Mutating a minibinder against ribosomal protein uL24

The target was large ribosomal subunit protein uL24 from Novosphingobium aromaticivorans: MAAAKIKKGDTVVVRSGKDKGRSGTVLQVLPKDEKVVVQGVNIAARHRKPSQQNPQGGIDRFEAPLHISKVSVADKDGKPTRVRFETKDGKKVRVAVKSGETIDG

The starting design was an 88-residue minibinder: GLSIKEMFEEVVKNYEGKEALIELFKLYYDLVKEKGKDEDKAYDVYADFIDRLVKEGKVSPEDAMFFKFNAMFGFNKPEDVVENFENQ

Modelled complex:
Amino acid sequence: MAAAKIKKGDTVVVRSGKDKGRSGTVLQVLPKDEKVVVQGVNIAARHRKPSQQNPQGGIDRFEAPLHISKVSVADKDGKPTRVRFETKDGKKVRVAVKSGETIDG
Amino acid sequence: GLSIKEMFEEVVKNYEGKEALIELFKLYYDLVKEKGKDEDKAYDVYADFIDRLVKEGKVSPEDAMFFKFNAMFGFNKPEDVVENFENQ
Repeated sequence: MAAAKIKKGDTVVVRSGKDKGRSGTVLQVLPKDEKVVVQGVNIAARHRKPSQQNPQGGIDRFEAPLHISKVSVADKDGKPTRVRFETKDGKKVRVAVKSGETIDG
Repeated sequence: GLSIKEMFEEVVKNYEGKEALIELFKLYYDLVKEKGKDEDKAYDVYADFIDRLVKEGKVSPEDAMFFKFNAMFGFNKPEDVVENFENQ
């Protein structure tokens, strides 16, 4: 049974693109789209036009979703790691592949 | 008929807090995805009402951002968005 390798609250490192090398906390996982939302990464802006109710308009800024292939989970030292699953105390837990340490998440 | 603004006003009259955010999103989705209204106009009004709720202290900025996010990147139906909101 496959479980999600990236969870809300994980620290991840961006592997590619304009934010390559940046780290951030996963704010949201979008499993149907295979995407995640990472704090401070992939910022998009949407401009709202002036109106009678809001004569100044506005700008809404978001971390846009990022495909899971563009990030890696960070270990306790903040370094990117691959993830595998082990069973501990009857529960499936994520483990950093090289170190063998359980990932807090 | 009611204008888009009047429709959103009715939501905030009848619902409070998190329920108001949910109902604002459902209305936004219906207007844009079901009725084909101008997405930019609908979003601007929707987001303005959410900002009002935040300024009035009725909803958290985090909850407000969740619903703005799902309108901007919202390829999901309202029931999926609500489920995600309640399970986060």

The site lay mostly on target strands, with a basic patch at R46 and R48 beside a nonpolar surface formed by V37, F62, A64 and P65. From the binder's third helix, E39 and D40 formed salt bridges with R46, as did D48 and D51 with R48. Its fourth helix laid M65, F69, M72 and F73 against the nonpolar surface. All structures and binding changes described here were computed, not measured.

The first mutant, F69→R, was predicted to be a better binder than the starting design. F69 had rested against target V37, F62 and P65. The arginine kept V37, hydrogen-bonded to target Q28 and the E63 backbone, and formed a salt bridge with E63. A long side chain with a charged tip probably suited this boundary between nonpolar and polar surface. The mutant became the running best.

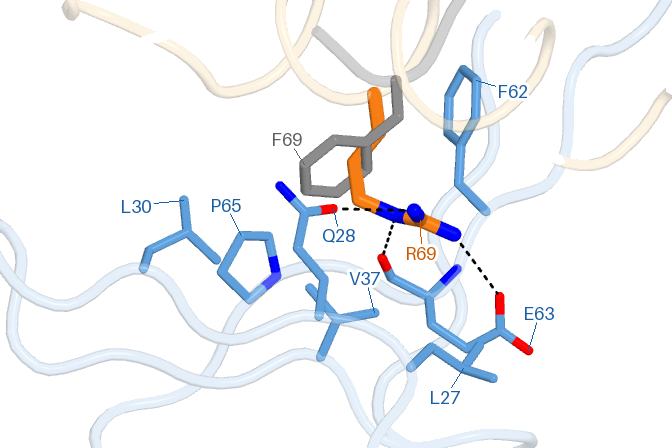
F69→R near target Q28, V37 and E63, with the old side chain gray, the new one orange and target residues blue. Throughout, dashed lines are the polar contacts of just the one model drawn; the discussion ignores those that don't recur across predictions.

With K5→P and D44→N, the modelled interaction was essentially undisturbed. Proline in the first helix leaned on target Q53, which the lysine had only grazed, while N44 lay against target R48 as the aspartate had. That contact apparently did not need a negative charge. Neither mutation was kept.

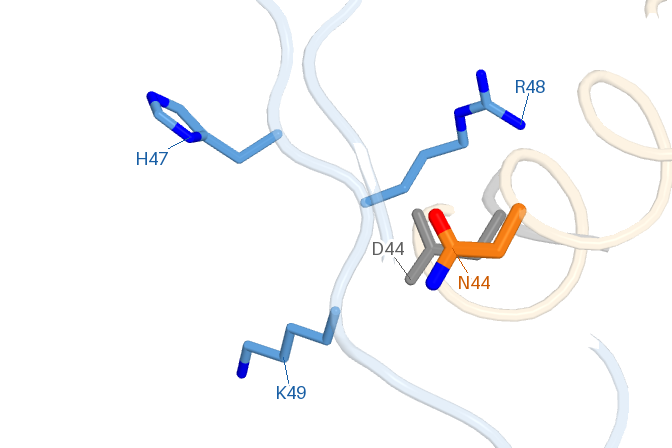
D44→N beside target H47, R48 and K49.

A47→D with N84→Q rendered the binder less sticky toward the target in the prediction. A47 had packed against target R48; the aspartate made a salt bridge there but also sat near the target's acidic D60, and binder Y43 lost its hydrogen bond to D60. Position 84 traded a hydrogen bond to the target V29 backbone for contact with P31. Repulsion at position 47 may have outweighed the new bridge. Both were dropped.

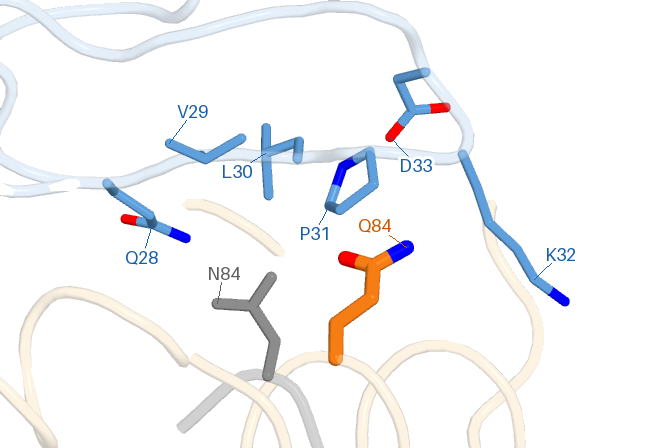
N84→Q beside target Q28, V29 and P31.

The mutant carrying R69→Y and N76→D was computed to be a far worse binder than the running best. It gave up the arginine that paired with target E63 and put an acid where N76 had hydrogen-bonded to target D33. Either could have hurt, but the binder could not be placed reliably, so its new contacts were unknown. It was set aside.

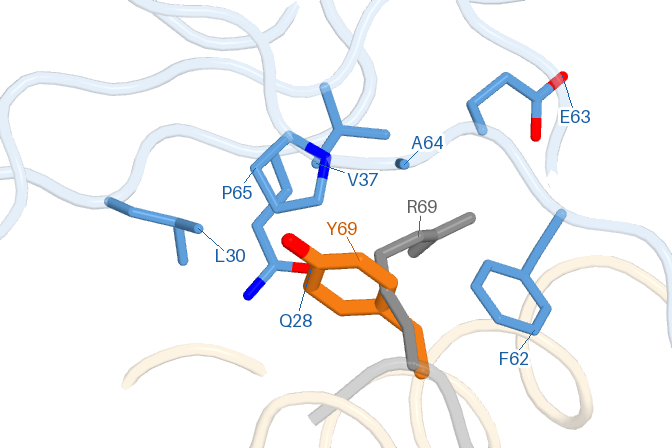
R69→Y with target Q28, V37, F62 and E63.

Due to R69→E and F73→L, the predicted interaction was severely undermined. Again no dependable bound arrangement emerged. The charge that had complemented target E63 was reversed, and the ring that had covered target A44, F62, A64 and P65 was removed. Both were plausible costs, and neither mutation was retained.

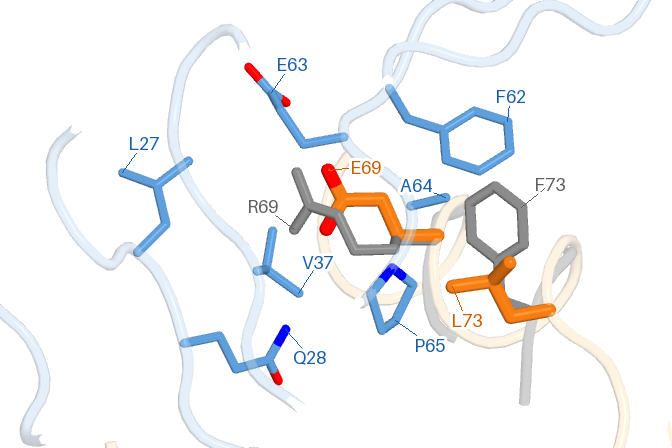
R69→E and F73→L with target V37, F62, E63 and P65.

F49→L and K68→L left the modelled binder about as sticky as the running best. Position 49 had no lasting contact in either form. L68 still touched target F62, losing the lysine's salt bridge to D60 but also its positive charge near R48, effects that may have cancelled. The running best stood.

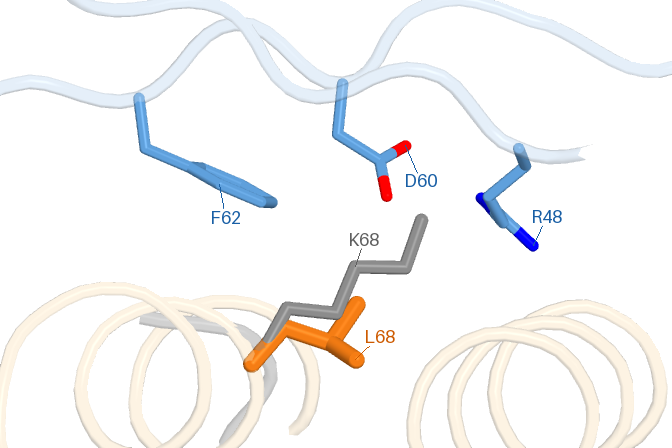
K68→L among target R48, D60 and F62.

Combining D48→L with F73→L gave a worse predicted binder than the running best. D48 had made a salt bridge to target R48 and a hydrogen bond to N54, whereas leucine merely rested on Q53 and N54. L73 reached target L30 and P65 but left A44, F62 and A64. Either loss could have explained the result, and the pair was discarded.

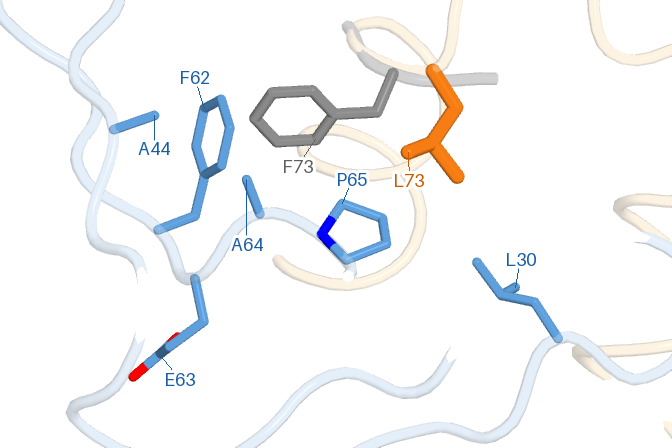
F73→L near target L30, A44, F62 and P65.

After D44→S and F66→Y, the computed interaction was much the same. Serine kept the contact with target R48, touched K49 and hydrogen-bonded to its backbone. Tyrosine lay against target Q28 just as phenylalanine had, suggesting that either ring would serve. Neither was carried forward.

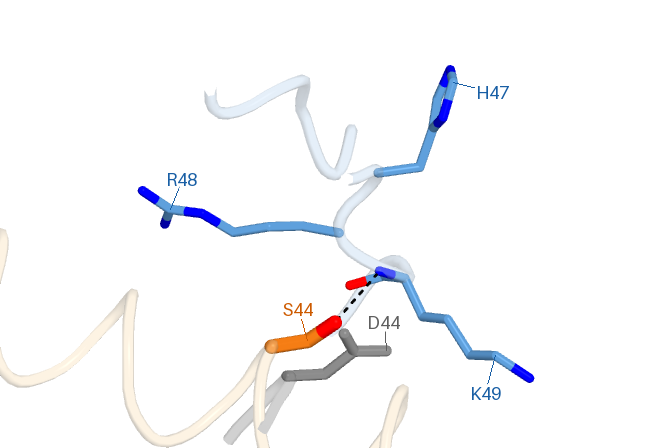
D44→S beside target H47, R48 and K49.

Y43→W and N76→E made the binder stickier in the model. Tryptophan preserved the tyrosine's contacts with target R46 and R48 and its hydrogen bond to D60, while the larger ring also packed against D60 and F62. E76 replaced a hydrogen bond to target D33 with an unfavorable pairing of acids. Elsewhere, binder N70 and N84 gained hydrogen bonds to target Q28, and R69 let go of target E63. Neither mutation could be credited alone, and both entered the running best.

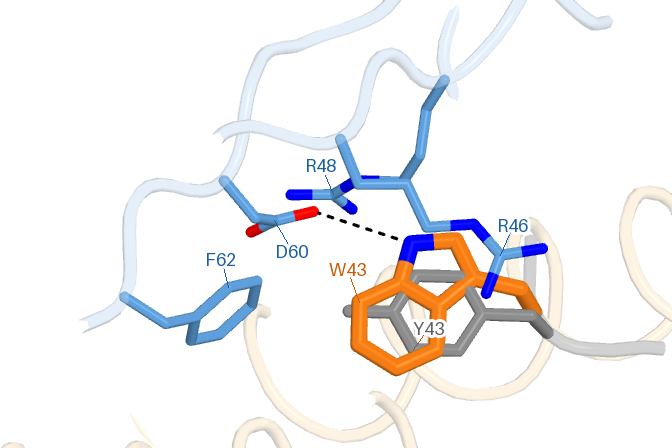
Y43→W among target R46, R48, D60 and F62.

The mutant combining F49→N and F73→I was predicted to be a worse binder than the running best. Position 49 went from grazing target Q53 to having no stable contact. Isoleucine touched target L30 and P65 but, like leucine, abandoned A44, F62 and A64, probably the greater cost. Neither mutation was kept.

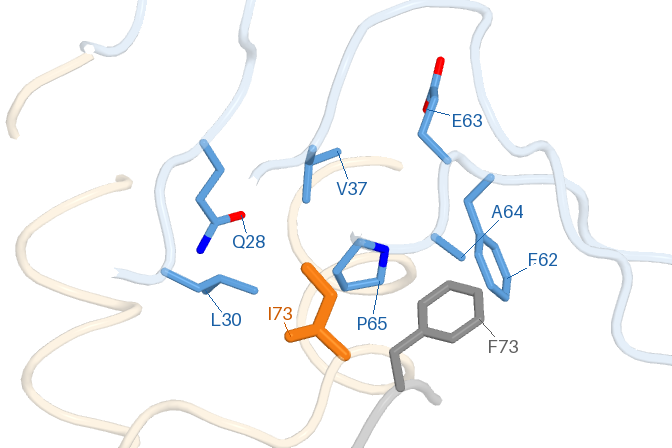
F73→I near target L30, F62, A64 and P65.

Due to F75→E and E76→M, the computed interaction was reinforced. In this binder loop, F75 had hardly reached target D33. Glutamate, though near that acid, formed a salt bridge with target K35 and touched P65. M76 shed the previous charge conflict with D33 and settled on target L30. The pair seemed to match acid to base and nonpolar to nonpolar, and both were kept.

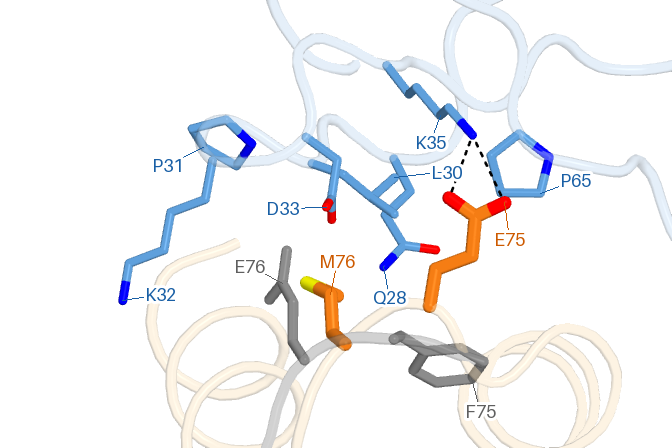
F75→E and E76→M near target L30, D33, K35 and P65.

The reversion W43→Y left the predicted interaction about unchanged. Tyrosine lost target F62 but still packed against R46, R48 and D60 and hydrogen-bonded to D60. In this background the larger ring evidently added little, which cautioned against attributing the earlier gain to it. W43 stayed.

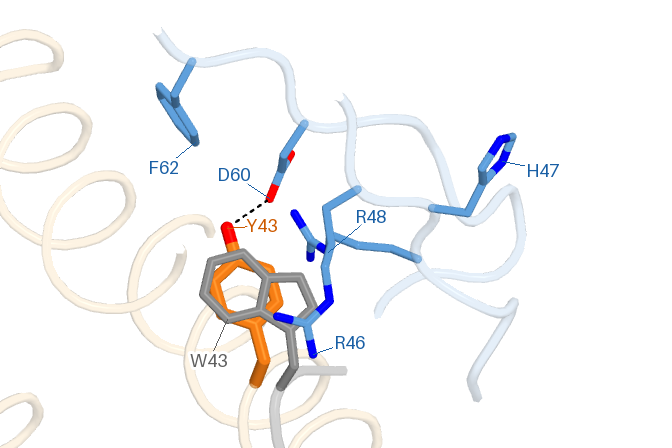
W43→Y among target R46, R48, D60 and F62.

D51→N with K68→R rendered the modelled binder less sticky. Asparagine removed a negative charge near target D60 but gave up the salt bridge to R48, while R68 reproduced the lysine's contacts. Binder D44 and D48 also lost hydrogen bonds to target K49 and N54. A looser hold around R48 seemed the likelier cause, and neither mutation was adopted.

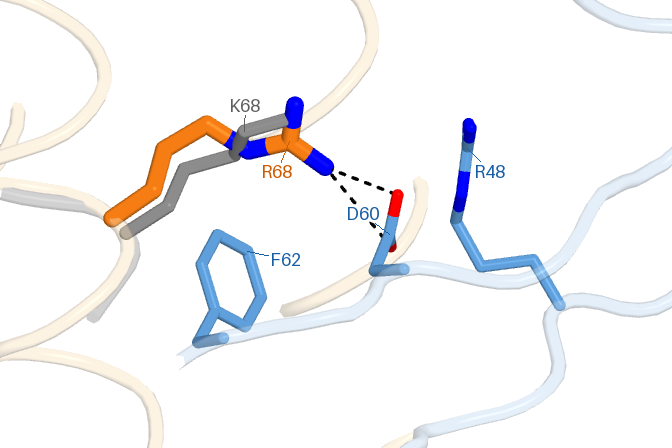
K68→R among target R48, D60 and F62.

The single mutant F73→V was a far worse binder than the running best by computation. Phenylalanine had spanned target A44 and the stretch from F62 to P65, but valine reached only P65. Nearby, binder E75 stopped packing against target K35 and P65. The short, branched side chain apparently could not cover this broad surface, consistent with the mutants that had carried leucine or isoleucine here. F73 was retained.

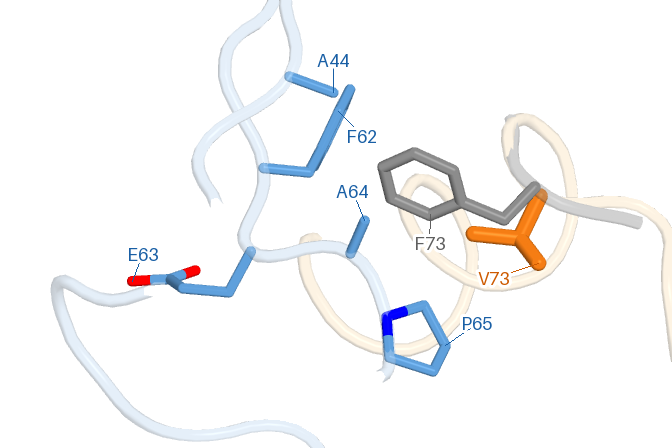
F73→V with target A44, F62, A64 and P65.

Due to D40→L and R69→H, the modelled interaction was greatly undermined. Leucine lost the salt bridge to target R46 and scarcely met that residue. Histidine kept the arginine's contacts with target V37 and F62 but hydrogen-bonded to E63 instead of Q28. Polar links were thus lost in separate parts of the site, and their costs could not be separated. The mutant was dropped.

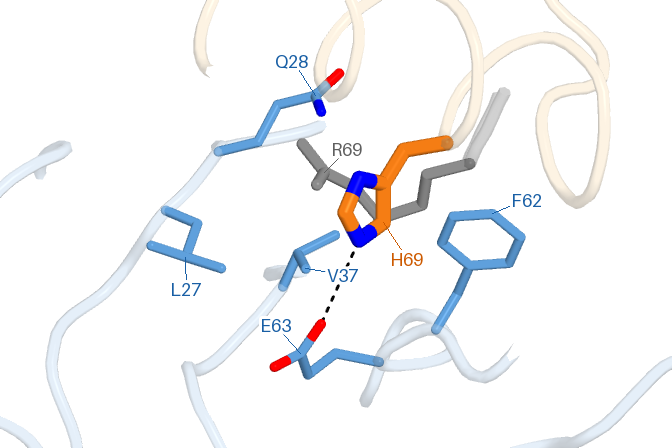
R69→H near target Q28, V37, F62 and E63.

F66→T made the binder much less sticky in the prediction. The ring had lain against target Q28, which threonine only brushed. Binder R69 regained its bonds to target E63, but E39 and W43 lost packing against target R46 and R48, respectively. The ring may therefore have helped seat the whole binder, and it stayed.

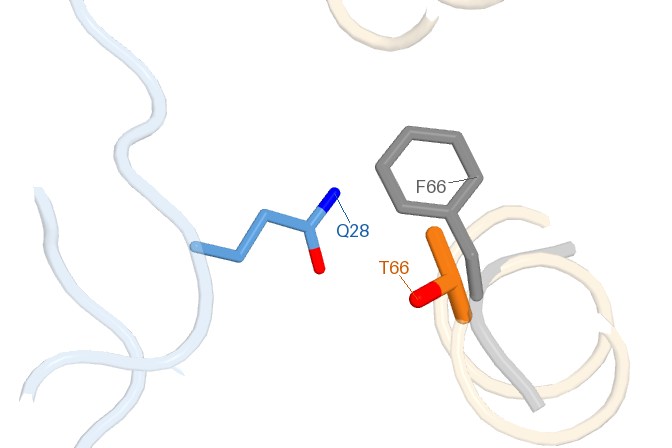
F66→T beside target Q28.

The mutant with M65→N and N84→Q was predicted to bind better than the running best. N65 touched target F62 as methionine had, and Q84 kept the hydrogen bonds to target Q28 and the V29 backbone. The contacts did not explain the gain. Since Q84 had earlier accompanied A47→D, the result cast further suspicion on that aspartate, although the backgrounds differed. N65 and Q84 were carried forward.

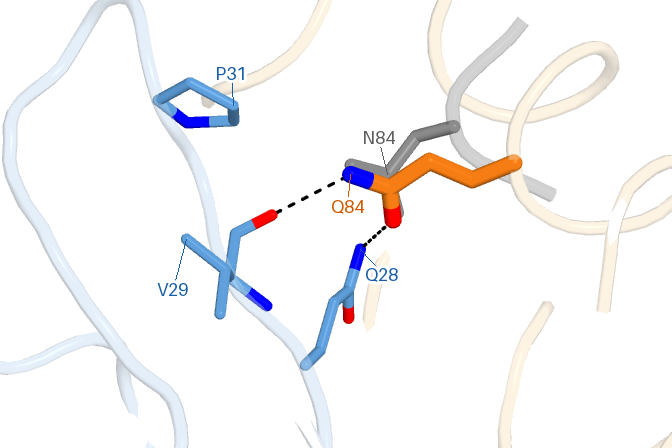
N84→Q beside target Q28, V29 and P31.

With N70→L, the computed interaction was sharply weakened. Leucine could not replace the asparagine's hydrogen bond to target Q28 and made almost no contact there. Binder E39 and W43 also lost hydrogen bonds to target R46 and D60, suggesting a disturbance across the interface. N70 was kept.

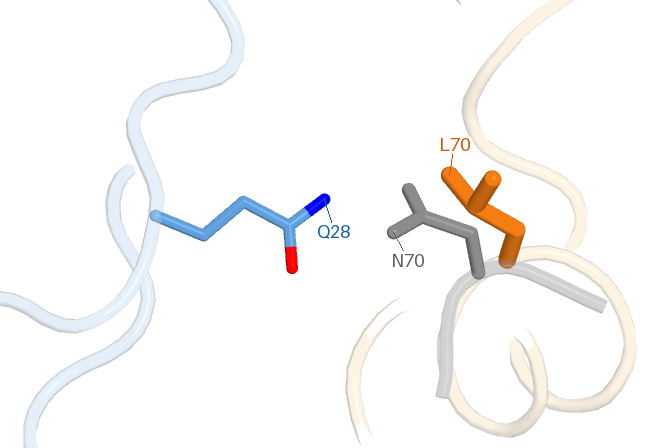
N70→L beside target Q28.

The best design overall carried Y43→W, M65→N, F69→R, F75→E, N76→M and N84→Q, and was predicted to bind far better than the start: GLSIKEMFEEVVKNYEGKEALIELFKLYYDLVKEKGKDEDKAWDVYADFIDRLVKEGKVSPEDANFFKRNAMFGEMKPEDVVEQFENQ

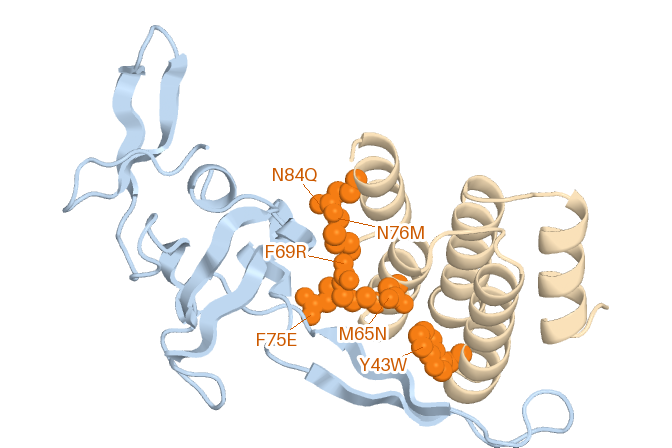
The whole final complex, with the target pale blue, the binder pale orange and side chains that differ from the start as orange spheres.

The predictions favored a broad aromatic side chain at binder position 73, covering target A44 and F62 through P65. Around target Q28, they favored a ring at 66, a hydrogen-bonding asparagine at 70 and arginine at 69. Target R46 and R48 appeared best served by acids at binder 40, 48 and 51, with tyrosine or tryptophan at 43, although those acids were only changed in pairs with other residues. In the loop, glutamate at 75 facing target K35 was favored together with methionine at 76 facing L30. Positions 44 and 68 seemed more forgiving. The predictions argued against aliphatic replacements at 73, a small residue at 66, leucine at 70 and, less certainly, an acid at 47 beside target D60.